# Reshaping an antibody against SdpR

Our target is the transcriptional repressor SdpR: MNALFKALSHPVRRRIIAMLRAGPLASGDIAAGFDMSWPTITGHLNALKEAGLVSPEREGQTIRYRLEISAVEEAMAFLMDIAGTGETAQVLPVAQKEPRR

We start from this antibody Fv, with its heavy chain (HC) and light chain (LC) each numbered sequentially: VH: QVQLVQSGAEVKKPGASVKVSCKASGYTFTNYSMHWVRQAPGQGLEWMGYIAIKLGLAKYAQNFQDRVTMTRDTSISTAYMELSRLRSDDTAVYYCARFPQEPDDEYEDYWGQGTTVTVSS VL: DIVMSQSPSSLSASVGDRVTITCKSSQSLYDDQSKENYFAWYQQKPGKSPKLLIYWGSTRASGVPDRFSGSGSGTDFTLTISSLQPEDFATYYCQQFVNGLTFGQGTKLEIK

Modelled complex:
């Protein structure tokens, strides 16, 4: 959870996620939407991958990055629970050791 | 087999525009970017930009930014490059090209046959 | 903007010679995270489209003979032809692809 929110804190990474909503993209396709170097974009993709938000997949002769919807859904469920948006949302988080107090 | 076939030669006057087409076959057109590279007579290669075919987004070399438009029509697997406000030093052969996209990709490039554009006063 | 400078601009050599062409980039093309050089070599014969020889600094493209090798890292790169053949008469271009693409000015190799 902490790695996920840390990854989402960067505006470039949030924009990459928005681009991936329509389906998998190669790093060069993603780079077309930014005025920055290709290694910088792949660095952001690696940070998203390490946070579990994207996964590489091979399609034919190329690698494309896919958004991991399950990770997004997990973050959404956490935020909704904090906000108290369900009638039965009285489940406390299981005793999870947060990386920051 | 991958093949890129370009439109035929063009003769233009200064101030006009030219639109070169590049028809792709032998692969899934939307899975790869398309690059445009030109070569003036007796000169080296000059990259003009690329289009991410799936997204329809283009990224241009700085010195073409205000005169070039790259588009595509996915229904006919064709990429386009349009250069406006032509000058005599835009006389060149214009290539479309497909390059490897990732480090572990198969290392093979594909180029169109080139389109000669002549800009004469 | 990244500037790519090749040396020499032209050279003449005999069949069987070892030939080297160098390329210098105005900034590093090496990425510490991926451990890759964003650098390539191309060959262009007169009247033909260019053809990829070397990608990622040292990896030969499909079908490229093993007499062609790429070496170097960061800002300094070398193309070596270990035993020159008659069909190697061509112009050679280096290319960066770290940020956009930029080709070097070319090196014309004449056999003789």
């Amino acid at each position: 959870m902490n790695a996920l929110f840390k990854a989402l804190s960067h505006p470039v990474r949030r924009r990459i996620i928005a681009m991936l909503r329509a389906g998998p993209l190669a790093s060069g396709d993603i780079a077309a939407g930014f005025d920055m170097s290709w290694p910088t974009i792949t660095g952001h993709l690696n940070a998203l991958k390490e946070a579990g938000l994207v996964s590489p997949e091979r399609e034919g002769q190329t690698i494309r990055y896919r958004l991991e919807i399950s990770a997004v859904e997990e973050a959404m469920a956490f935020l909704m629970d904090i906000a108290g948006t369900g009638e039965t949302a009285q489940v406390l988080p299981v005793a999870q050791k947060e990386p920051r107090r | 087999q991958v093949q890129l076939v370009q439109s035929g030669a063009e003769v233009k006057k200064p101030g006009a525009s030219v639109k070169v087409s590049c028809k792709a076959s032998g692969y899934t057109f939307t899975n790869y970017s398309m690059h445009w590279v030109r070569q003036a007579p007796g000169q080296g290669l000059e990259w003009m930009g690329y289009i991410a075919i799936k997204l329809g987004l283009a990224k241009y070399a700085q010195n073409f930014q205000d005169r070039v438009t790259m588009t595509r029509d996915t229904s006919i697997s064709t990429a386009y490059m349009e250069l406006s406000r032509l000058r005599s030093d835009d006389t060149a052969v214009y290539y479309c090209a497909r390059f490897p996209q990732e480090p572990d990709d198969e290392y093979e490039d594909y180029w169109g046959q080139g389109t000669t554009v002549t800009v004469s006063s | 903007d990244i500037v790519m400078s090749q040396s020499p601009s032209s050279l003449s050599a005999s069949v069987g010679d070892r030939v080297t062409i160098t390329c210098k980039s105005s900034q590093s093309l090496y990425d510490d995270q991926s451990k890759e050089n964003y650098f390539a070599w191309y060959q262009q014969k007169p009247g033909k489209s260019p053809k990829l020889l070397i990608y990622w600094g040292s990896t030969r493209a499909s079908g490229v003979p093993d007499r062609f090798s790429g070496s170097g890292s960061g800002t300094d790169f070398t193309l070596t032809i270990s035993s020159l053949q008659p069909e190697d008469f061509a112009t050679y271009y280096c290319q960066q692809f770290v940020n956009g693409l930029t080709f070097g000015q070319g090196t014309k190799l004449e056999i003789k």

Every structure and every change in binding here is a computed prediction, not a measurement.

## Step 1: HC p.Leu55Phe and p.Lys59Ile

We begin in CDR-H2, where HC Leu55 rests against target Leu25 and HC Lys59 hydrogen-bonds to the backbone of target Phe34 and Met36. For the variant with phenylalanine and isoleucine there, predicted affinity declines sharply.

No reliable pose emerges, so we can only suspect crowding or lost hydrogen bonds. The starting antibody remains our working design.

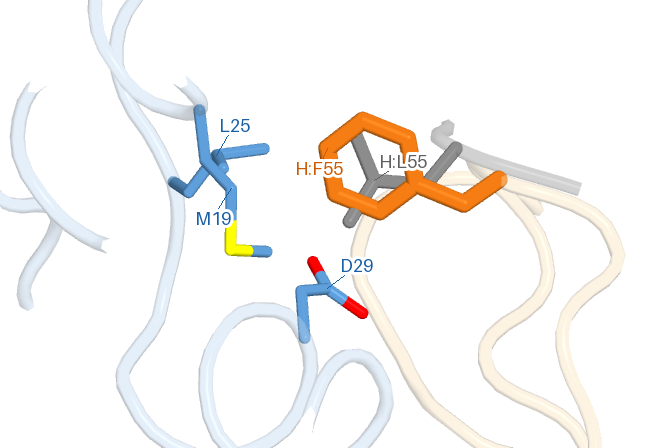
HC p.Leu55Phe, with the old side chain gray, the new one orange, and target Met19, Leu25 and Asp29 blue. These views use one predicted model apiece and draw its polar contacts as dashes; the text follows the consensus of the predictions, so the two can differ.

## Step 2: HC p.Asp105Gly, LC p.Asp31Asn and LC p.Phe97Glu

HC Asp105 hydrogen-bonds to target Thr62, while LC Asp31 and Phe97 touch target Pro39 and Trp38, respectively. As a result of these substitutions, modelled affinity decreases steeply.

The pose is uncertain, though a carboxylate seems a poor replacement for a ring lying against tryptophan. We keep none of them.

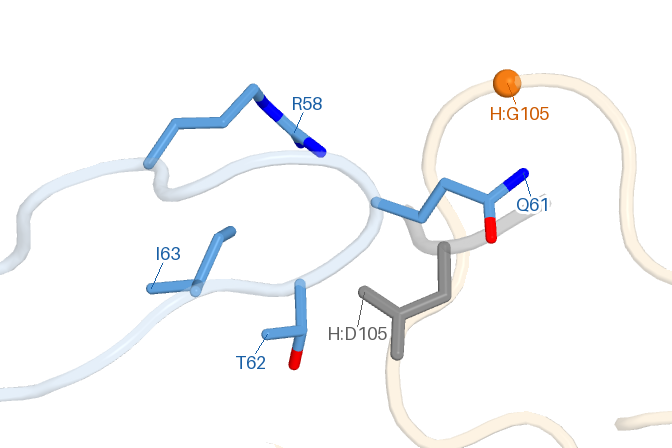
HC p.Asp105Gly overlaid on the earlier pose, near target Gln61, Thr62 and Ile63.

## Step 3: HC p.Leu55Trp and p.Asp105Ser

Now the leucine beside target Leu25 grows, and the aspartate bonded to target Thr62 shrinks. This pair makes predicted binding much weaker, and we drop it.

Again we have no dependable pose. Both aromatic replacements of HC Leu55 accompany large losses, which may mean space there is limited.

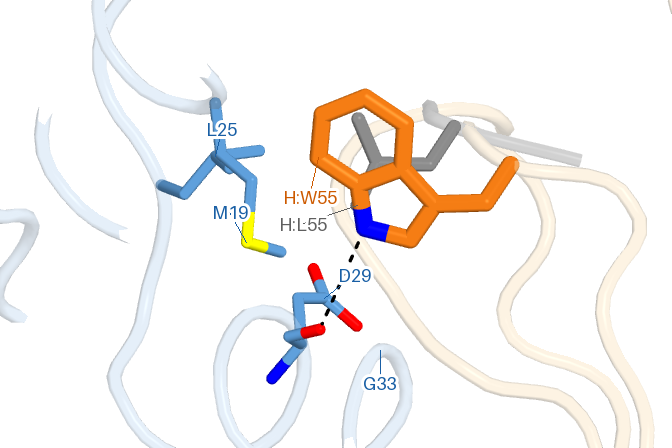
HC p.Leu55Trp with target Met19, Leu25, Asp29 and Gly33.

## Step 4: HC p.Ala52Lys and p.Asp105Leu

HC Ala52 sits against target Asp29, and HC Asp105, you recall, bonds to target Thr62. Benchmarked against the working design, the variant ranks far lower for predicted binding.

You might expect lysine to pair with target Asp29, but no convincing complex forms. Perhaps it cannot fit where a methyl group does.

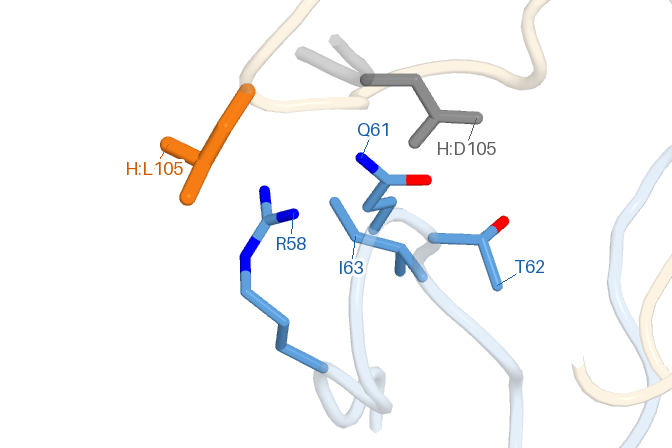
HC p.Asp105Leu overlaid on the earlier pose, near target Gln61, Thr62 and Ile63.

## Step 5: HC p.Lys54Gln and p.Leu57Val

HC Lys54 touches target Leu25, with its positive charge close to target Arg64. HC Leu57 only grazes target Ala32 and Gly33. In silico, this variant's affinity is about on par with the working design, which we retain.

Glutamine keeps the leucine contact and hydrogen-bonds to target Arg64 and the Pro24 backbone, while valine settles against target Ala32. Target Thr62 switches its hydrogen bond from HC Asp105 to HC Gln101. These attractive contacts don't explain the flat result.

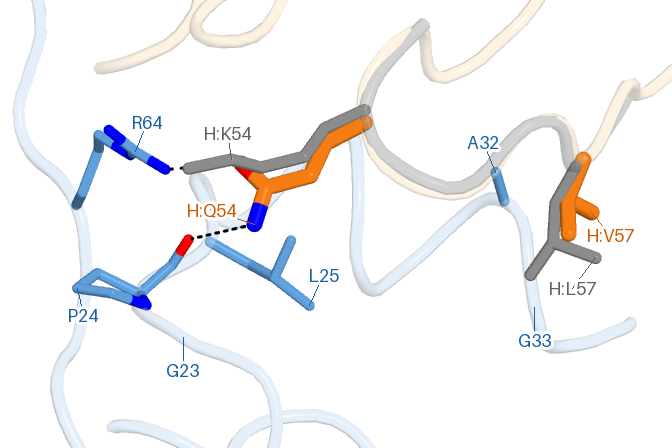
HC p.Lys54Gln and p.Leu57Val with target Pro24, Leu25, Ala32 and Arg64.

## Step 6: HC p.Ser33Tyr and p.Asp105Tyr

Tyrosines replace HC Ser33, which hydrogen-bonds to target Asp29, and HC Asp105, the partner of target Thr62. For this variant, computed affinity declines.

HC Tyr33 bonds to the target's Gly28 backbone, and HC Tyr105 lies against target Arg58, Gln61 and Ile63. But the original bonds disappear, as does the one from HC Glu102 to the target's Ser27 backbone. Those losses probably outweigh the added packing.

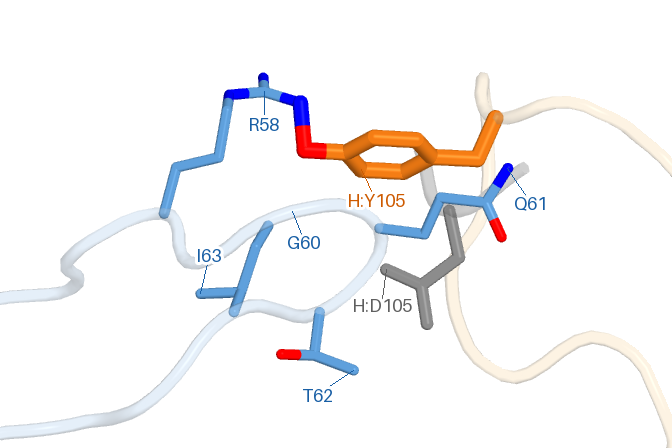
HC p.Asp105Tyr with target Arg58, Gln61, Thr62 and Ile63.

## Step 7: HC p.Ala52Tyr and p.Glu102Gln

HC Ala52 meets target Asp29. HC Glu102, in CDR-H3, touches target Ile63 and hydrogen-bonds to both the backbone and hydroxyl of target Ser27. As a result of the two substitutions, expected affinity decreases greatly.

We have no trustworthy pose. Tyrosine may be too bulky, and neutral glutamine may accept hydrogen bonds less well than glutamate.

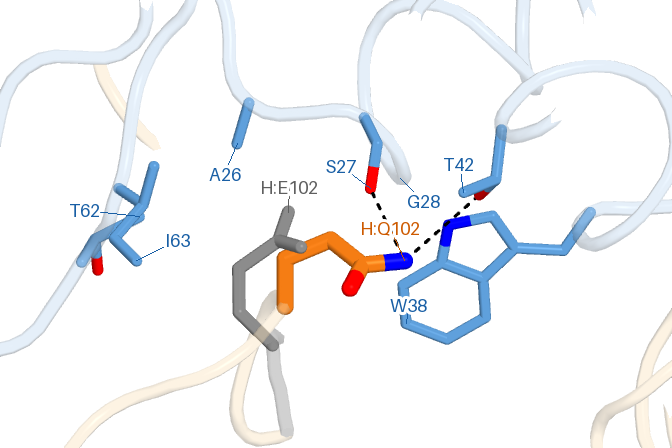
HC p.Glu102Gln with target Ser27, Trp38 and Ile63.

## Step 8: HC p.Glu102Leu and p.Asp104Glu

Here the glutamate holding target Ser27 becomes nonpolar, and HC Asp104, which just brushes target Arg58 and Ile63, lengthens. The combination makes modelled binding weaker.

HC Leu102 touches target Ser27 and Ile63 without hydrogen bonding, a likely cost. HC Glu104 meets target Ile63 and bonds through its backbone to target Arg58. Farther away, LC Tyr38 and Trp56 lose contact with target Trp38.

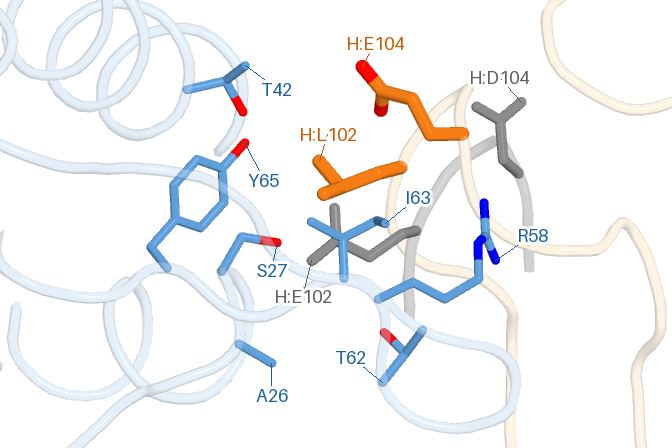
HC p.Glu102Leu and p.Asp104Glu with target Ser27, Arg58 and Ile63.

## Step 9: HC p.Ala52Lys and LC p.Trp56Val

We return to the alanine against target Asp29, and also shrink LC Trp56, which leans on target Trp38. Benchmarked against the working design, still our starting antibody, the variant ranks far lower for predicted binding.

Its pose is unresolved, as with the earlier enlargements of HC Ala52, so we cannot assign the loss to the missing tryptophan.

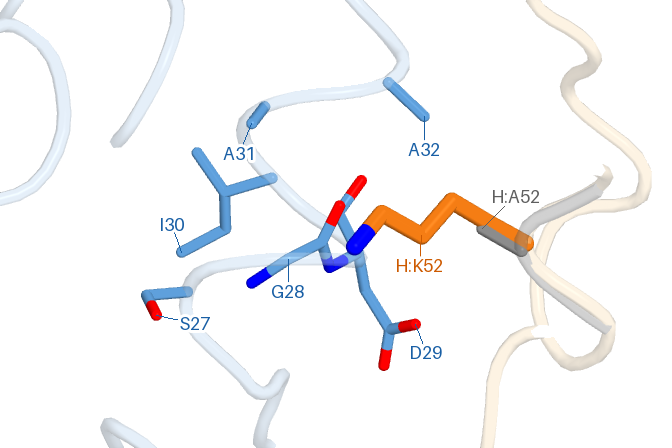
HC p.Ala52Lys overlaid on the earlier pose, near target Gly28, Asp29 and Ala32.

## Step 10: HC p.Asn31Tyr and LC p.Val98Tyr

In CDR-H1, HC Asn31 hydrogen-bonds to target Glu59 and Arg64. In CDR-L3, LC Val98 touches target Pro39 and bonds backbone to backbone with target Trp38. In silico, affinity improves over the working design, and we carry both tyrosines forward.

HC Tyr31 lies against target Glu59 and Arg64, still bonding to the glutamate. LC Tyr98 keeps valine's contacts and adds target Ser37, although LC Trp56 leaves target Trp38. The rings plausibly cover more surface, but we cannot separate their contributions.

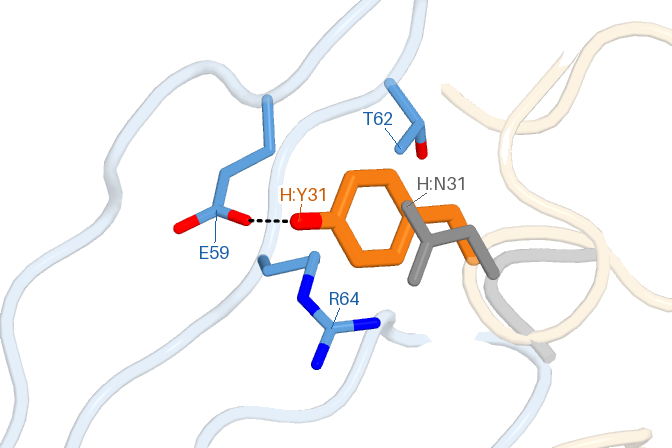
HC p.Asn31Tyr with target Glu59, Thr62 and Arg64.

## Step 11: HC p.Asp104Leu, HC p.Glu106Asp and LC p.Gly100Leu

HC Asp104 now rests against target Ile63, while HC Glu106 and LC Gly100 have no consistent target partner. For the triple variant, predicted affinity improves, and it becomes our working design.

HC Leu104 spreads across target Arg58, Gln61 and Ile63; the other two still make no lasting contact. HC Tyr31 gains a bond to target Arg64, and HC Lys59 reaches target Ala32. Leucine's broader packing is a tempting explanation, but its companions could help by shaping the loops.

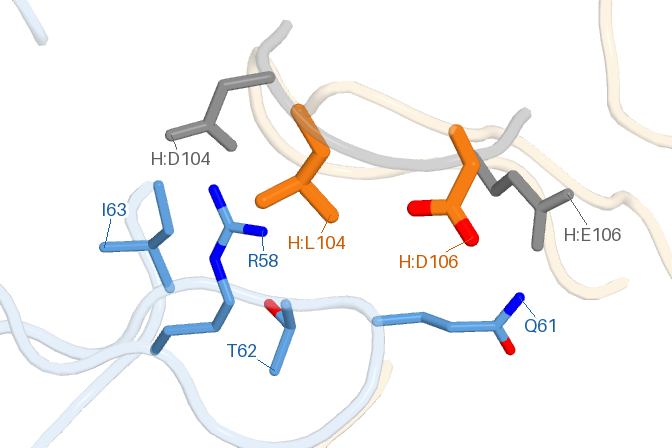
HC p.Asp104Leu and p.Glu106Asp with target Arg58, Gln61 and Ile63.

## Step 12: HC p.Tyr32Phe, HC p.Tyr110Glu and LC p.Asn99Pro

Both tyrosines hydrogen-bond to target Gln61, with HC Tyr32 taking its backbone, and LC Asn99 touches target Ser37. As a result of these substitutions, computed affinity decreases sharply, and we set them aside.

No credible pose remains. A looser hold on target Gln61, or proline distorting CDR-L3, could be responsible.

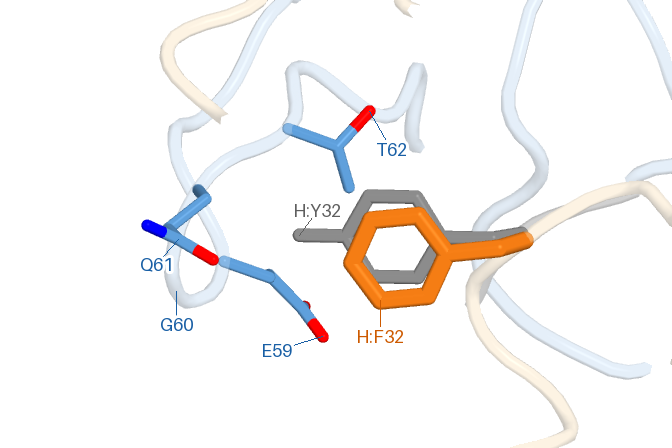
HC p.Tyr32Phe with target Glu59, Gly60, Gln61 and Thr62.

## Step 13: HC p.Tyr31Asn, p.Glu102Asp and p.Leu104Gly

Three side chains get smaller: the tyrosine on target Glu59 and Arg64, the glutamate on target Ser27, and the leucine across target Arg58, Gln61 and Ile63. This makes predicted binding scarcely different, so the working design stays.

HC Asn31 bonds to target Glu59 and Arg64, HC Asp102 to target Ser27 and Tyr65, and the HC Gly104 backbone to target Arg58. The HC Gln101 backbone also gains bonds to target Ser27 and Gly28. Hydrogen bonding apparently compensates for lost packing.

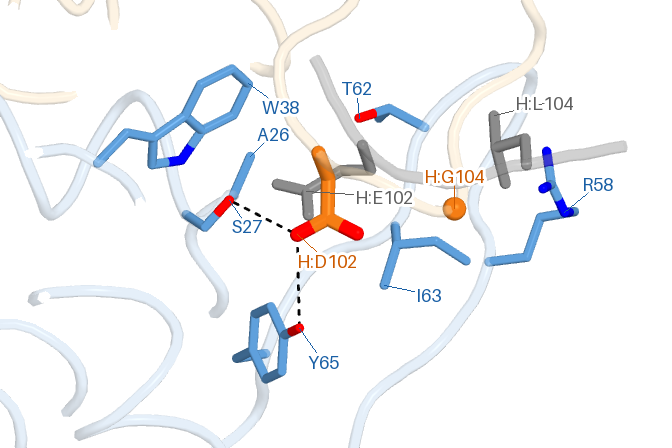
HC p.Glu102Asp and p.Leu104Gly with target Ser27, Arg58, Ile63 and Tyr65.

## Step 14: HC p.Arg98Asn and LC p.Tyr38Ala

HC Arg98 hydrogen-bonds to target Gln61, and LC Tyr38 covers target Trp38 and Pro39. Benchmarked against the working design, this variant ranks far lower for modelled binding.

Neither replacement keeps a steady hold, presumably because both are too short, and LC Phe97 also loses target Trp38. New contacts from HC Tyr107 and Glu108 to target Gln61 seem insufficient to compensate.

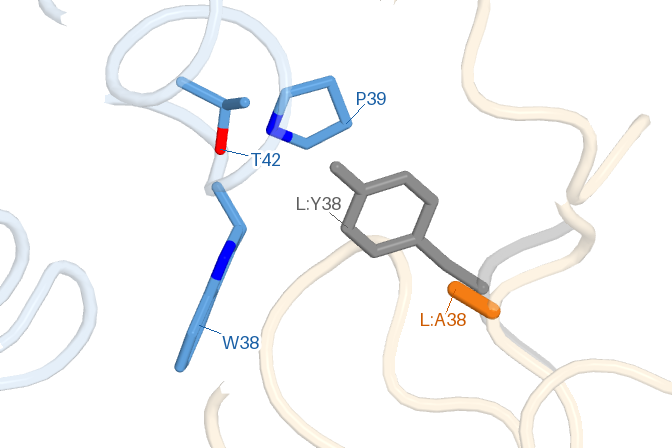
LC p.Tyr38Ala with target Trp38, Pro39 and Thr42.

## Step 15: HC p.Ser33Pro and p.Glu102Arg

HC Ser33 now only skims target Gly28 and Asp29, while HC Glu102 still grips target Ser27. In silico, affinity declines steeply relative to the working design.

Proline hardly meets target Gly28, and arginine leaves target Ser27 for Trp38. LC Phe97 loses that tryptophan, and HC Tyr32 loses its bond to target Gln61. The long, oppositely charged side chain may disrupt the site, though proline could contribute.

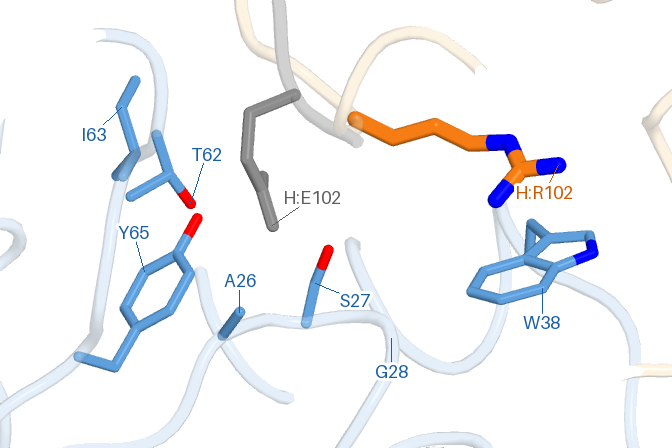
HC p.Glu102Arg with target Ser27, Trp38 and Ile63.

## Step 16: HC p.Tyr32Phe, LC p.Tyr38Pro and LC p.Phe97Val

HC Tyr32 bonds to the target's Gln61 backbone, and both LC rings press against target Trp38. For this variant, expected affinity declines greatly.

HC Phe32 still touches target Gln61 and Thr62, but the bond is gone. LC Pro38 retains only target Pro39, and LC Val97 scarcely reaches the target. As in step 14, uncovering target Trp38 is a likely cost.

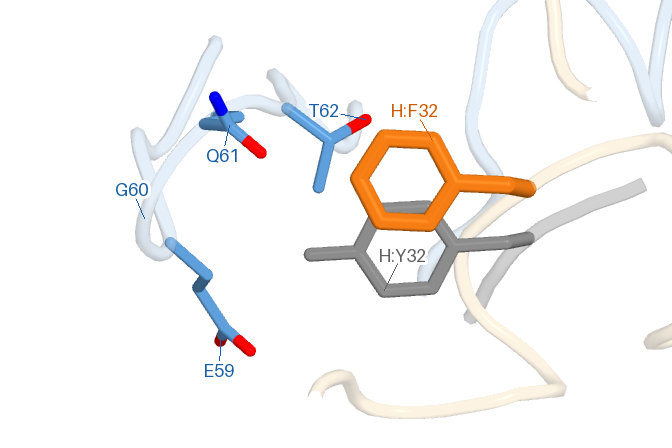
HC p.Tyr32Phe beside target Gly60, Gln61 and Thr62.

## Step 17: HC p.Ala52Arg, p.Leu57Glu and p.Lys59Ala

Back in CDR-H2, HC Ala52 meets target Asp29, HC Leu57 and Lys59 touch target Ala32, and the lysine bonds to the target's Phe34 backbone. As a result of these substitutions, predicted affinity decreases drastically.

The antibody cannot be placed with confidence. Crowding by arginine and loss of the lysine's bond are both plausible causes.

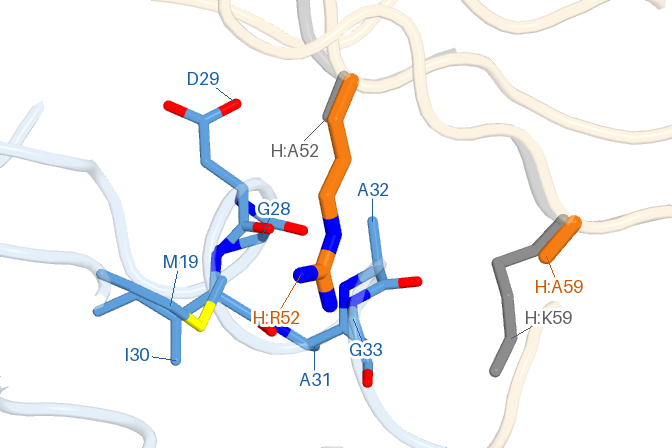
HC p.Ala52Arg and p.Lys59Ala overlaid on the earlier pose, near target Asp29, Ala32 and Gly33.

## Step 18: HC p.Ala52Leu, p.Lys59Leu and p.Gln101Thr

Leucines replace the alanine at target Asp29 and the lysine at target Phe34, and threonine replaces HC Gln101, which hydrogen-bonds to target Thr62. Together they make computed binding much weaker.

The pose is again unreliable. Charged, aromatic and aliphatic replacements of HC Ala52 all accompany this result, suggesting a size limit, though none is tested alone.

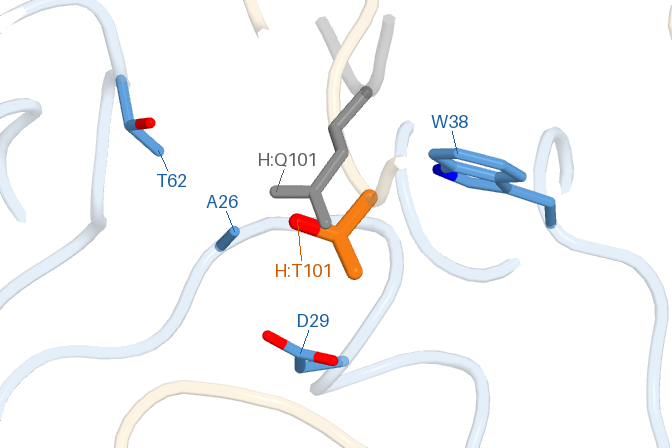
HC p.Gln101Thr with target Ala26, Asp29, Trp38 and Thr62.

## What SdpR wants from a binder

Our best design comes from step 11 and is predicted, with a confidently modelled interface, to bind far better than the start. It carries p.Asn31Tyr, p.Asp104Leu and p.Glu106Asp on HC, and p.Val98Tyr and p.Gly100Leu on LC.

Here is its sequence: VH: QVQLVQSGAEVKKPGASVKVSCKASGYTFTYYSMHWVRQAPGQGLEWMGYIAIKLGLAKYAQNFQDRVTMTRDTSISTAYMELSRLRSDDTAVYYCARFPQEPLDDYEDYWGQGTTVTVSS VL: DIVMSQSPSSLSASVGDRVTITCKSSQSLYDDQSKENYFAWYQQKPGKSPKLLIYWGSTRASGVPDRFSGSGSGTDFTLTISSLQPEDFATYYCQQFYNLLTFGQGTKLEIK

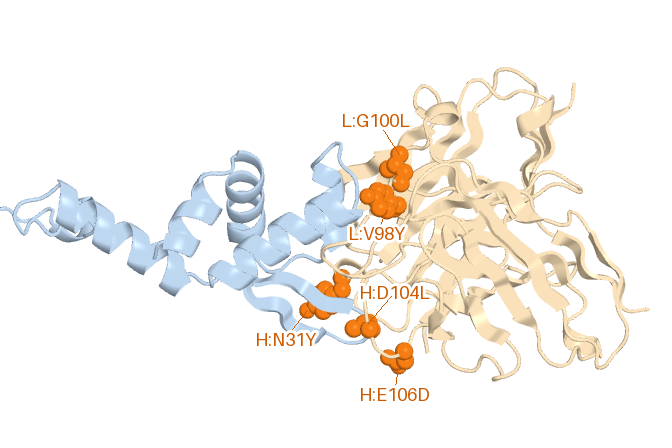
The whole final complex, with the target pale blue, the binder pale orange, and side chains that differ from the start as orange spheres.

Since substitutions always come in groups here, our lessons are inferences. The predictions favor aromatic rings at LC 38 and 97 against target Trp38, and an acidic side chain at HC 102 for target Ser27. They favor hydrogen bonds from HC Tyr32, Arg98 and Tyr110 to target Gln61, and from HC Lys59 to the target's backbone, with a small alanine at HC 52.

Around that core, they favor added packing from tyrosines at HC 31 and LC 98 and leucine at HC 104, although asparagine at HC 31 and glycine at HC 104 do about as well alongside HC Asp102. They argue against enlarging HC Ala52, putting rings at HC 55, removing the negative charge at HC 102, or stripping the aromatic cover from target Trp38.